Notebook: residue swaps in a nanobody against a Marinobacter similis TonB-domain protein

The target is the TonB C-terminal domain-containing protein from Marinobacter similis.

Target sequence: MASKAQQQSTGRASQERAGGTRGDAKSYFAKLMAWLHQHKDYPPELKKEKVQGVVVIKFSINQRGEVISASIKTGSGHASLDQAALDMLERANPVPPIPEAMARERLTLAIPVEYSLITR

Starting nanobody, the first reference, numbered sequentially along the chain: QVQLQESGGGLVQAGGSLRLSCAASGYTVSTYTMGWYRQAPGKEREFVAAISRGGFPFYADSVKGRFTISRDNAKNTVYLQMNSLKPEDTAVYYCAALERRRKYRIYWGQGTQVTVSS

Predicted complex (target, then binder):
Amino acid sequence: MASKAQQQSTGRASQERAGGTRGDAKSYFAKLMAWLHQHKDYPPELKKEKVQGVVVIKFSINQRGEVISASIKTGSGHASLDQAALDMLERANPVPPIPEAMARERLTLAIPVEYSLITR
Amino acid sequence: QVQLQESGGGLVQAGGSLRLSCAASGYTVSTYTMGWYRQAPGKEREFVAAISRGGFPFYADSVKGRFTISRDNAKNTVYLQMNSLKPEDTAVYYCAALERRRKYRIYWGQGTQVTVSS
């Protein structure tokens, strides 16, 4: 799932060096996802027009949680949703800091940002 | 009324460089996220790069490390420096301005052709 994709794409080789890092990484990832969700806005006009999609953003953070680089790995097919996802990341910056237990100076993460009208 | 005018496109050999410019009128570029999209024949328009109101750059994975977006507020202009160009970068490049917050409306320029020959 998302943790495996992140291990393959960004931090897998580095995470092998920090004994309990996998458990710490899962806990941090969950915290990060919750943090990003708090800053996600579904733009009202796009919601009204029923524009939906998923934007996969790729970004790197330092130990303090500051975003040092960011990109769109996979766009949603809708420029406005792509921009909404980037705006969300900007609002959420800085993100929660990297826990000391992970022993990482930097992390690179690929995060799906879903814009969906499913209410359940 | 927002108007965006791209320039700087053209024909270039693979490995070469081009600098695209997007001059804005009716908008101050620092008040909006500004970006570049591109569309190759038979393909959907795809994200290339954007620069936030605060000046933070974002890139498509395919151009990161080769392209640099920047903004000159005094000239009300956004630039895309394209280095190490490849034939797959061939497309019409569009400047975009995102009206933030409530509407997320995107204003588009007319496009400028970039052709990279092998």

Nothing here was measured in a lab: the structures are computed models, and each effect was called from how a structure prediction model rated the interface.

Trial 1. The variant carried G54→W and Y59→F in CDR2 and Y104→R in CDR3. In the reference, G54 sat lightly near the target's E90, Y59 paired backbone to backbone with A70 and I72, and Y104 lay against P43, L46 and A84 while hydrogen-bonding D87. I'd call the set neutral for binding the target, as a prediction. The modelled pose shifted. W54 covered V67, S69, A70, L89 and E90 and hydrogen-bonded the backbone of V67; F59 lost its pairing; R104 formed a salt bridge with D41 but came close to the like-charged R91. The new aromatic contacts probably offset what was lost. The reference stayed as it was.

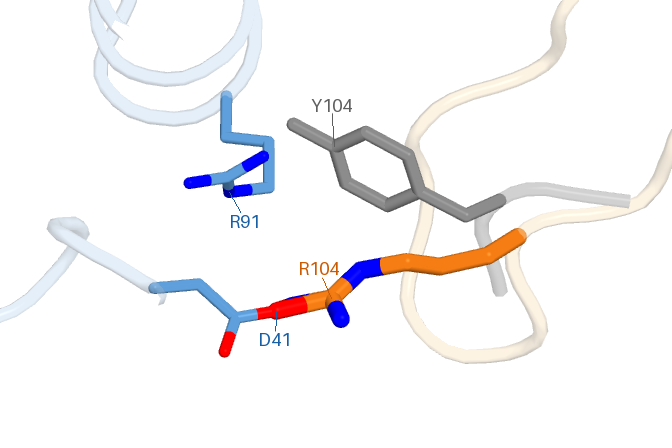
Close-up of Y104→R near the target's D41 and R91, with the old binder laid onto the new pose; the old side chain is gray, the new one orange and the target's residues blue. In every panel, a dashed line is a polar contact in that particular model; only those that persist from model to model count as bonds in the text.

Trial 2. The variant carried three CDR2 swaps: S52→L, P57→I and Y59→F. S52 had hydrogen-bonded the target's E90, P57 had only grazed A70, and Y59 had paired through its backbone with A70 and I72. The set was evaluated for its effect on binding to the target, and the predicted call is favorable. L52 now rested on L86 and E90, I57 still grazed A70, and F59 kept the backbone pairing with I72 only. The binder's F56 also reached L89. Extra greasy contact around L86 and L89 is a likely reason, though the three swaps can't be separated. All three were carried into the new reference.

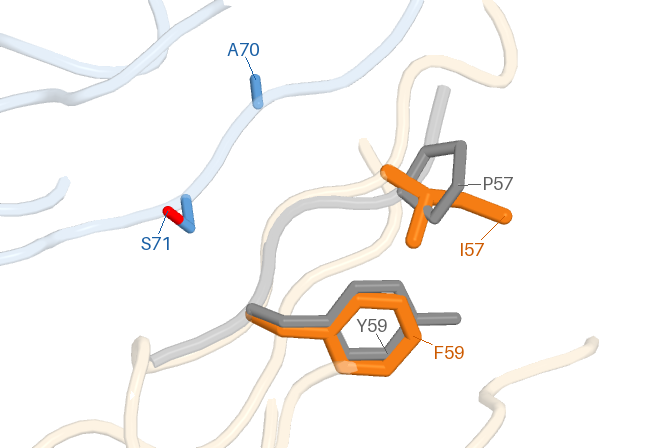
Close-up of Y59→F and P57→I beside the target's A70 and S71.

Trial 3. The variant carried one swap, F56→T in CDR2. F56 had lain across the target's V67, A70, L89 and E90. The variant's affinity for the target is estimated to be lower than that of the reference. T56 made only slight contact with V67 and N93. Threonine is smaller and more polar than phenylalanine, so it probably gave up much of the greasy contact here. The reference was kept.

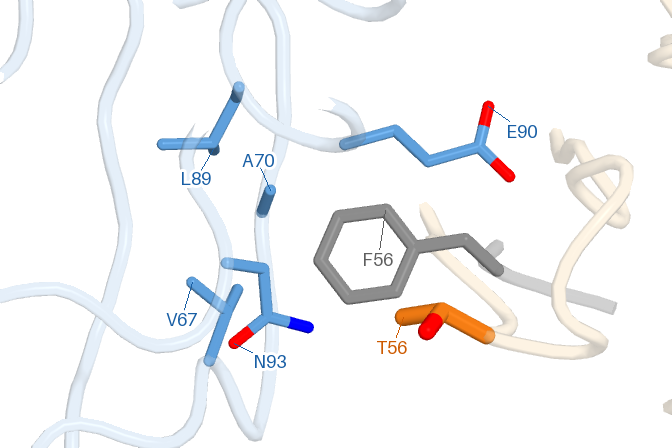
Close-up of F56→T with the target's V67, A70, L89, E90 and N93.

Trial 4. The variant carried L98→P, Y104→W and I106→V, all in CDR3. L98 had rested on the target's Q83; Y104 had touched P43, A84 and D87, with a hydrogen bond to D87; I106 had sat on A79 and S80. Applied to this binder, the set is predicted to be detrimental to binding the target. P98 and V106 kept their predecessors' contacts. W104 covered P43, E45, L46 and A84 but lost the bond to D87, and the binder's Y37 lost its hydrogen bond to Q83, while T33 gained contact there. The lost polar bonds may have outweighed the added aromatic surface. The reference was kept.

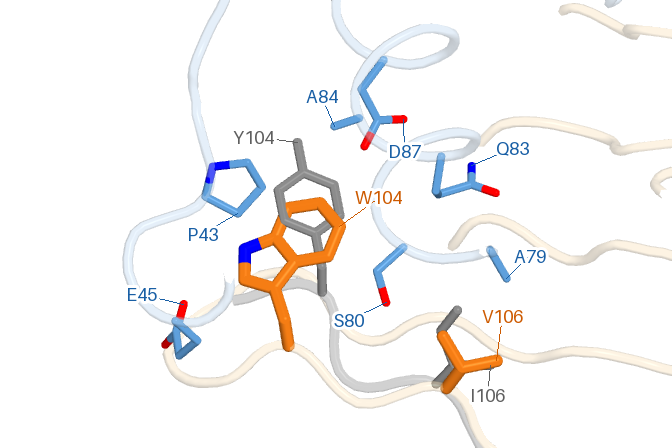
Close-up of Y104→W and I106→V with the target's P43, E45, A79, S80, Q83, A84 and D87.

Trial 5. The variant carried F58→L in CDR2 with L98→N and R100→Y in CDR3. F58 had filled a patch formed by the target's A70, S71, L86 and L89; L98 had rested on Q83; R100 had held a salt bridge with D87. The set yields a binder that, compared to the reference, is predicted to grip the target much less firmly. The model gave no dependable placement, so new contacts can't be read. Removing the positive charge opposite D87 is one plausible cause among three. The reference was kept.

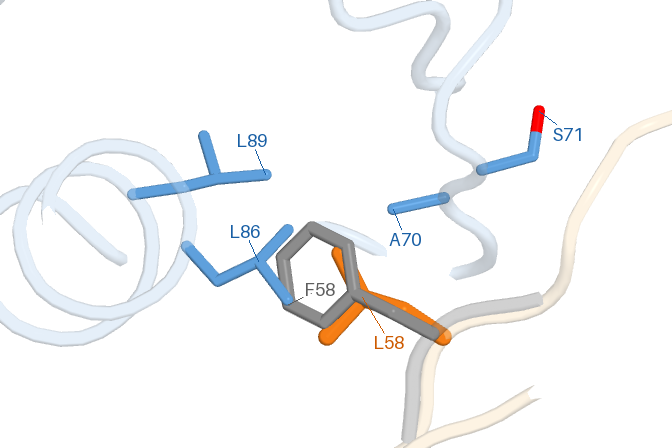
Close-up of F58→L with the target's A70, S71, L86 and L89.

Trial 6. The variant carried G54→R and F59→H in CDR2 and R100→L in CDR3. G54 had made a backbone hydrogen bond to the target's E90, F59 had paired with I72 through its backbone, and R100 had bridged to D87. I'd call the set a loser for binding the target, on the prediction. R54 kept the backbone bond and added contact with E90, H59 paired with A70 instead of I72, and L100 still touched D87 but without a salt bridge. Y104 also lost its hydrogen bond to D87. Leucine cannot answer an acid's charge, which may explain the drop. The reference was kept.

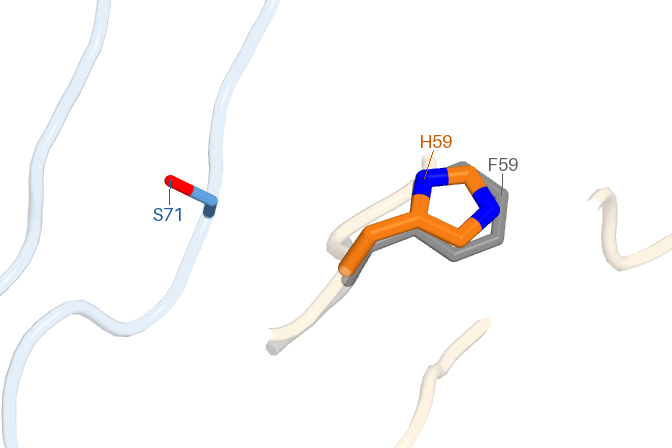
Close-up of F59→H near the target's S71.

Trial 7. The variant carried F58→Y in CDR2 with L98→P and Y104→F in CDR3. F58 had covered the target's A70, S71, L86 and L89, L98 had rested on Q83, and Y104 had touched P43, A84 and D87 while hydrogen-bonding D87. The set was evaluated for its effect on binding to the target, and the predicted call is strongly unfavorable. No trustworthy pose came back. Phenylalanine lacks the hydroxyl that tyrosine can offer D87, a possible contributor, but no single swap can be blamed. The reference was kept.

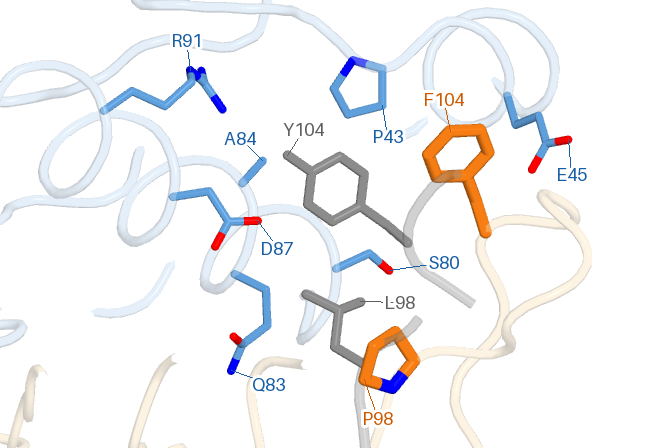
Close-up of Y104→F and L98→P laid onto the earlier design's pose, with the target's P43, E45, S80, Q83, A84, D87 and R91.

Trial 8. The variant carried T33→S in CDR1, A50→E in CDR2 and K103→P in CDR3. T33 had sat lightly by the target's Q83 and D87, A50 lightly by Q83 and L86, and K103 against E45. The variant's affinity for the target is estimated to be far lower than that of the reference. Again the model could not settle on a pose. A charged glutamate beside greasy L86 is a plausible culprit, though the swaps came together. The reference was kept.

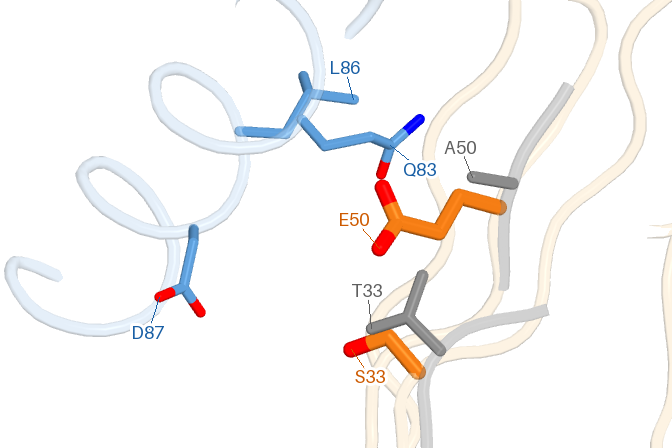
Close-up of A50→E and T33→S with the target's Q83, L86 and D87.

Trial 9. The variant carried G54→R and F56→L in CDR2 and L98→A in CDR3. G54 had made a backbone hydrogen bond to the target's E90, F56 had covered V67, A70, L89 and E90, and L98 had rested on Q83. Applied to this binder, the set is predicted to be beneficial for binding the target. R54 kept the backbone bond and lay against E90; L56 held V67, L89 and E90 and added a backbone bond to E90, as did G55. A98 still met Q83, while D61 lost its salt bridge with K58. Arginine's positive charge suits E90, a likely part of the gain. All three swaps were carried forward.

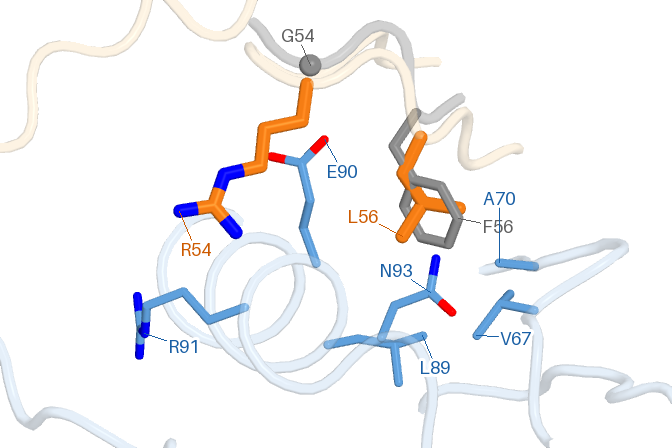
Close-up of F56→L and G54→R with the target's V67, A70, L89, E90, R91 and N93.

Trial 10. The variant carried R54→K in CDR2. R54 had made a backbone hydrogen bond to the target's E90 and rested against it. The swap yields a binder that, compared to the reference, is predicted to grip the target just as firmly. K54 kept both contacts. Lysine carries the same positive charge, which probably explains the tie. The reference kept R54.

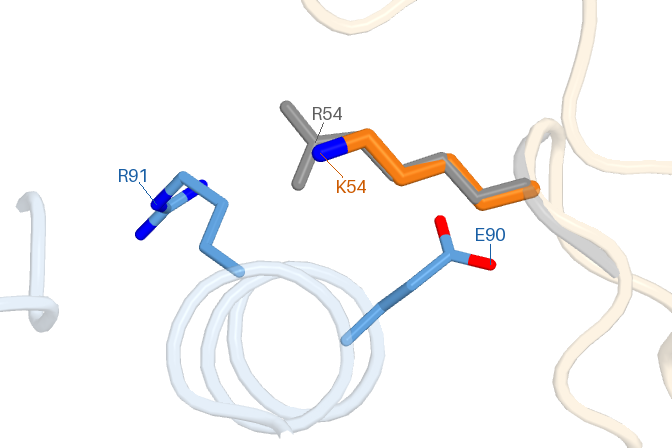
Close-up of R54→K with the target's E90 and R91.

Trial 11. The variant carried K103→G in CDR3. K103 had lain against the target's E45. I'd call K103→G a winner for binding the target, as a prediction. G103 made only light contact with P43, E45, L46 and S80. The contacts don't explain the gain, since a lysine beside a glutamate would seem well matched. G103 was carried forward.

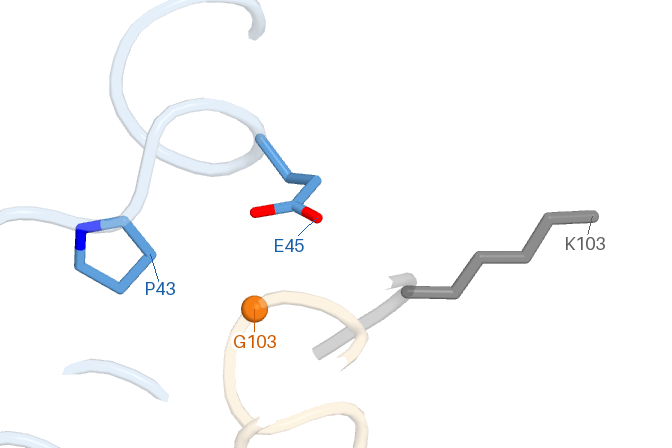
Close-up of K103→G with the target's P43 and E45, the old binder laid onto the new pose.

Trial 12. The variant carried F59→Y in CDR2, restoring the starting residue. F59 had paired backbone to backbone with the target's A70 and I72. The swap was evaluated for its effect on binding to the target, and the predicted call is neutral. Y59 kept the pairing with A70 but not I72, and I106 lost its contact with A79. The added hydroxyl found no partner on the target, so it probably contributed little. The reference kept F59.

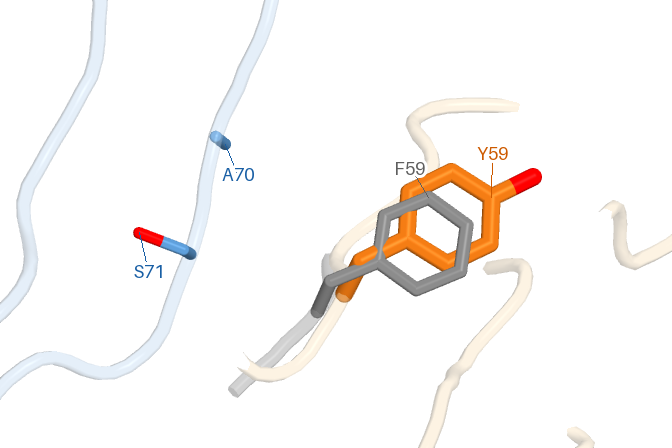
Close-up of F59→Y with the target's A70 and S71.

Trial 13. The variant carried L56→Y and I57→S in CDR2. L56 had covered the target's V67, L89 and E90 with a backbone bond to E90, and I57 had grazed A70. The variant's affinity for the target is estimated to be far lower than that of the reference. Y56 kept E90 and hydrogen-bonded N93 but left V67 and L89; S57 still grazed A70. G55 lost its bond to E90 and F59 its pairing with A70, while Y104 gained a bond to R91. Lost greasy contact at V67 and L89 is a likely factor, not an isolated one. The reference was kept.

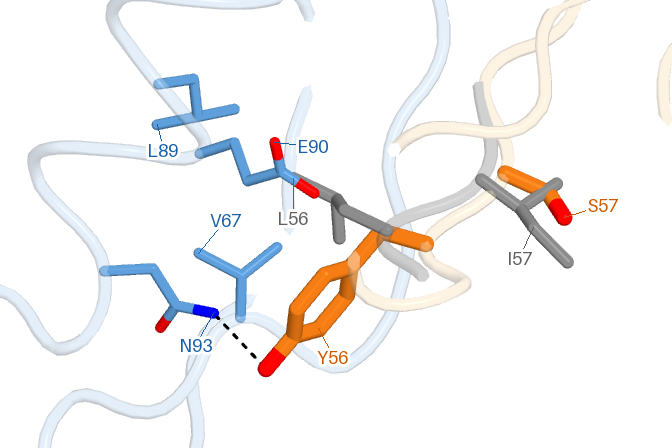
Close-up of L56→Y and I57→S with the target's V67, L89, E90 and N93.

Trial 14. The variant carried R53→K and L56→K in CDR2 and R102→K in CDR3. R53 had sat lightly near the target's D87 and E90, L56 had covered V67, L89 and E90 with a backbone bond to E90, and R102 had brushed E45. Applied to this binder, the set is predicted to be strongly detrimental to binding the target. K53 had no lasting contact, K56 only skimmed V67 and E90, and K102 stayed near E45. R54 and G55 lost their contacts with E90, though I106 gained S80. Two swaps preserved charge, so suspicion falls on charged K56 beside greasy V67 and L89. The reference was kept.

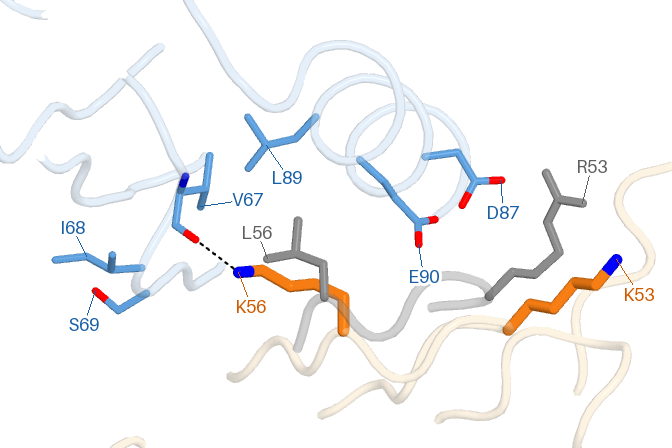
Close-up of L56→K and R53→K with the target's V67, I68, S69, D87, L89 and E90.

Trial 15. The variant carried R53→P in CDR2 and I106→V in CDR3. R53 had sat lightly near the target's D87 and E90, and I106 had rested on A79. The pair yields a binder that, compared to the reference, is predicted to grip the target more firmly. P53 stayed near E90 and V106 kept A79, while R100 lost its salt bridge with D87. The listed contacts don't account for the gain. Both swaps were carried forward.

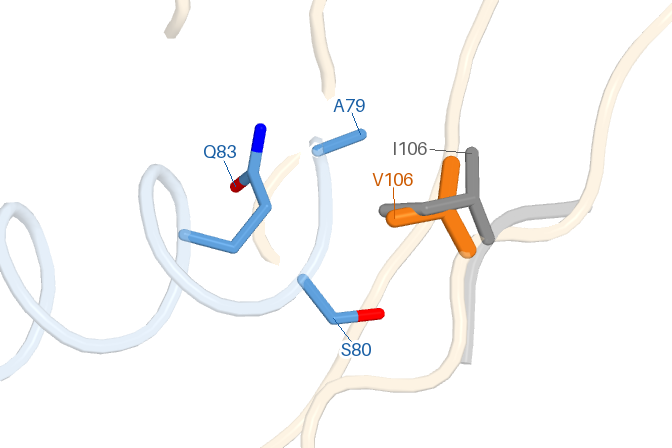
Close-up of I106→V with the target's A79, S80 and Q83.

Trial 16. The variant carried F58→D and F59→D in CDR2. F58 had covered the target's A70, S71, L86 and L89, and F59 had paired through its backbone with A70 and I72. I'd call the pair a clear loser for binding the target, by a large predicted margin. D58 kept only A70 and L86, and D59 lost the pairing, merely brushing A70 and S71; V106 gained S80. Negative charge suits this greasy patch poorly, a likely reason. The reference was kept.

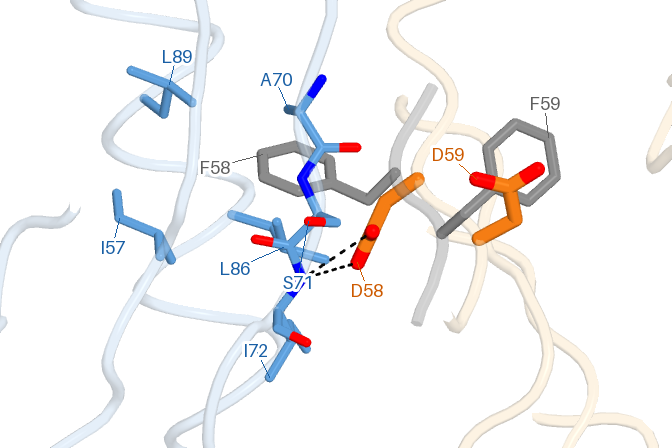
Close-up of F58→D and F59→D with the target's I57, A70, S71, I72, L86 and L89.

Trial 17. The variant carried A98→D in CDR3. A98 had rested on the target's Q83. The swap was evaluated for its effect on binding to the target, and the predicted call is strongly unfavorable. D98 still met Q83 and V106 gained S80, but R100 lost its salt bridge with D41 and its contact with R91. The new acid, two residues along the binder from R100, may have competed for that arginine's charge. The reference was kept.

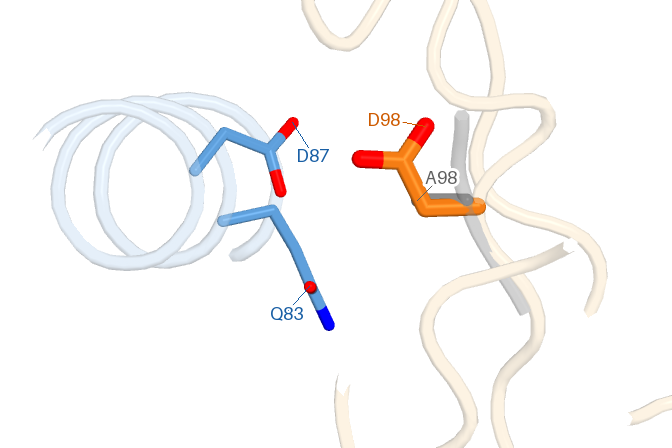
Close-up of A98→D with the target's Q83 and D87.

Trial 18. The variant carried R54→Q and F58→N in CDR2 and G103→M in CDR3. R54 had held E90 on the target, F58 had covered A70, S71, L86 and L89, and G103 had sat lightly near P43, P44 and E45. The variant's affinity for the target is estimated to be far lower than that of the reference. No reliable pose emerged. Polar asparagine in place of a large aromatic may have hurt, but the swaps weren't separated. The reference was kept.

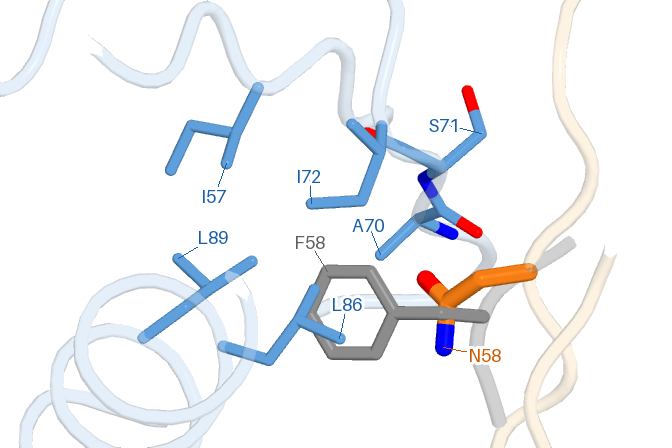
Close-up of F58→N with the target's I57, A70, S71, I72, L86 and L89.

The overall best is therefore the trial 15 variant, predicted to bind far better than the start. It carries S52→L, R53→P, G54→R, F56→L, P57→I, Y59→F, L98→A, K103→G and I106→V.

Final sequence: QVQLQESGGGLVQAGGSLRLSCAASGYTVSTYTMGWYRQAPGKEREFVAAILPRGLIFFADSVKGRFTISRDNAKNTVYLQMNSLKPEDTAVYYCAAAERRRGYRVYWGQGTQVTVSS

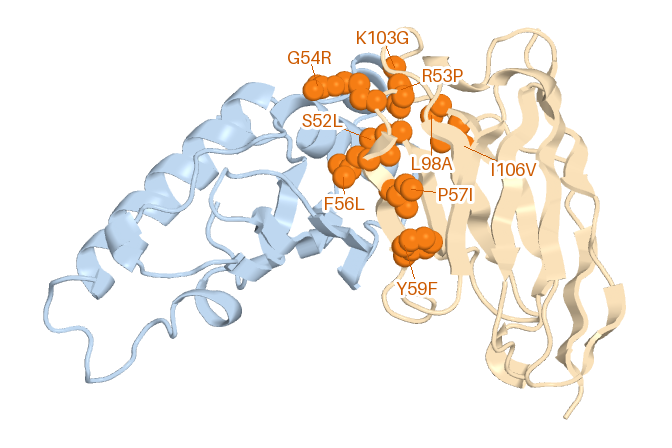
The whole final complex, with the target pale blue, the binder pale orange and the side chains that differ from the start as orange spheres.

What this target wants from a binder, as far as the predictions favor anything: CDR2 should bring greasy side chains to V67, A70, L86 and L89. At 56, leucine served in the best design, and threonine alone cost affinity; tyrosine and lysine fell only in losing sets. At 58, phenylalanine is the safe choice, though leucine, tyrosine, aspartate and asparagine were never tried there alone. Position 59 seems to matter through its backbone pairing, with phenylalanine and tyrosine equivalent. Position 54 favors a positive charge near E90, where arginine and lysine tied.

In CDR3, Y104 is worth keeping for its contact with D87, and R100 for its pairing with the target's acids, D87 or D41; the evidence for both comes from combined swaps. Position 98 should stay small and uncharged: alanine did well, and aspartate alone was very costly. Glycine beat lysine at 103, for reasons the contacts don't show. Above all, avoid putting acids at 58, 59 or 98, and be wary of polar or charged replacements wherever the binder meets the greasy patch.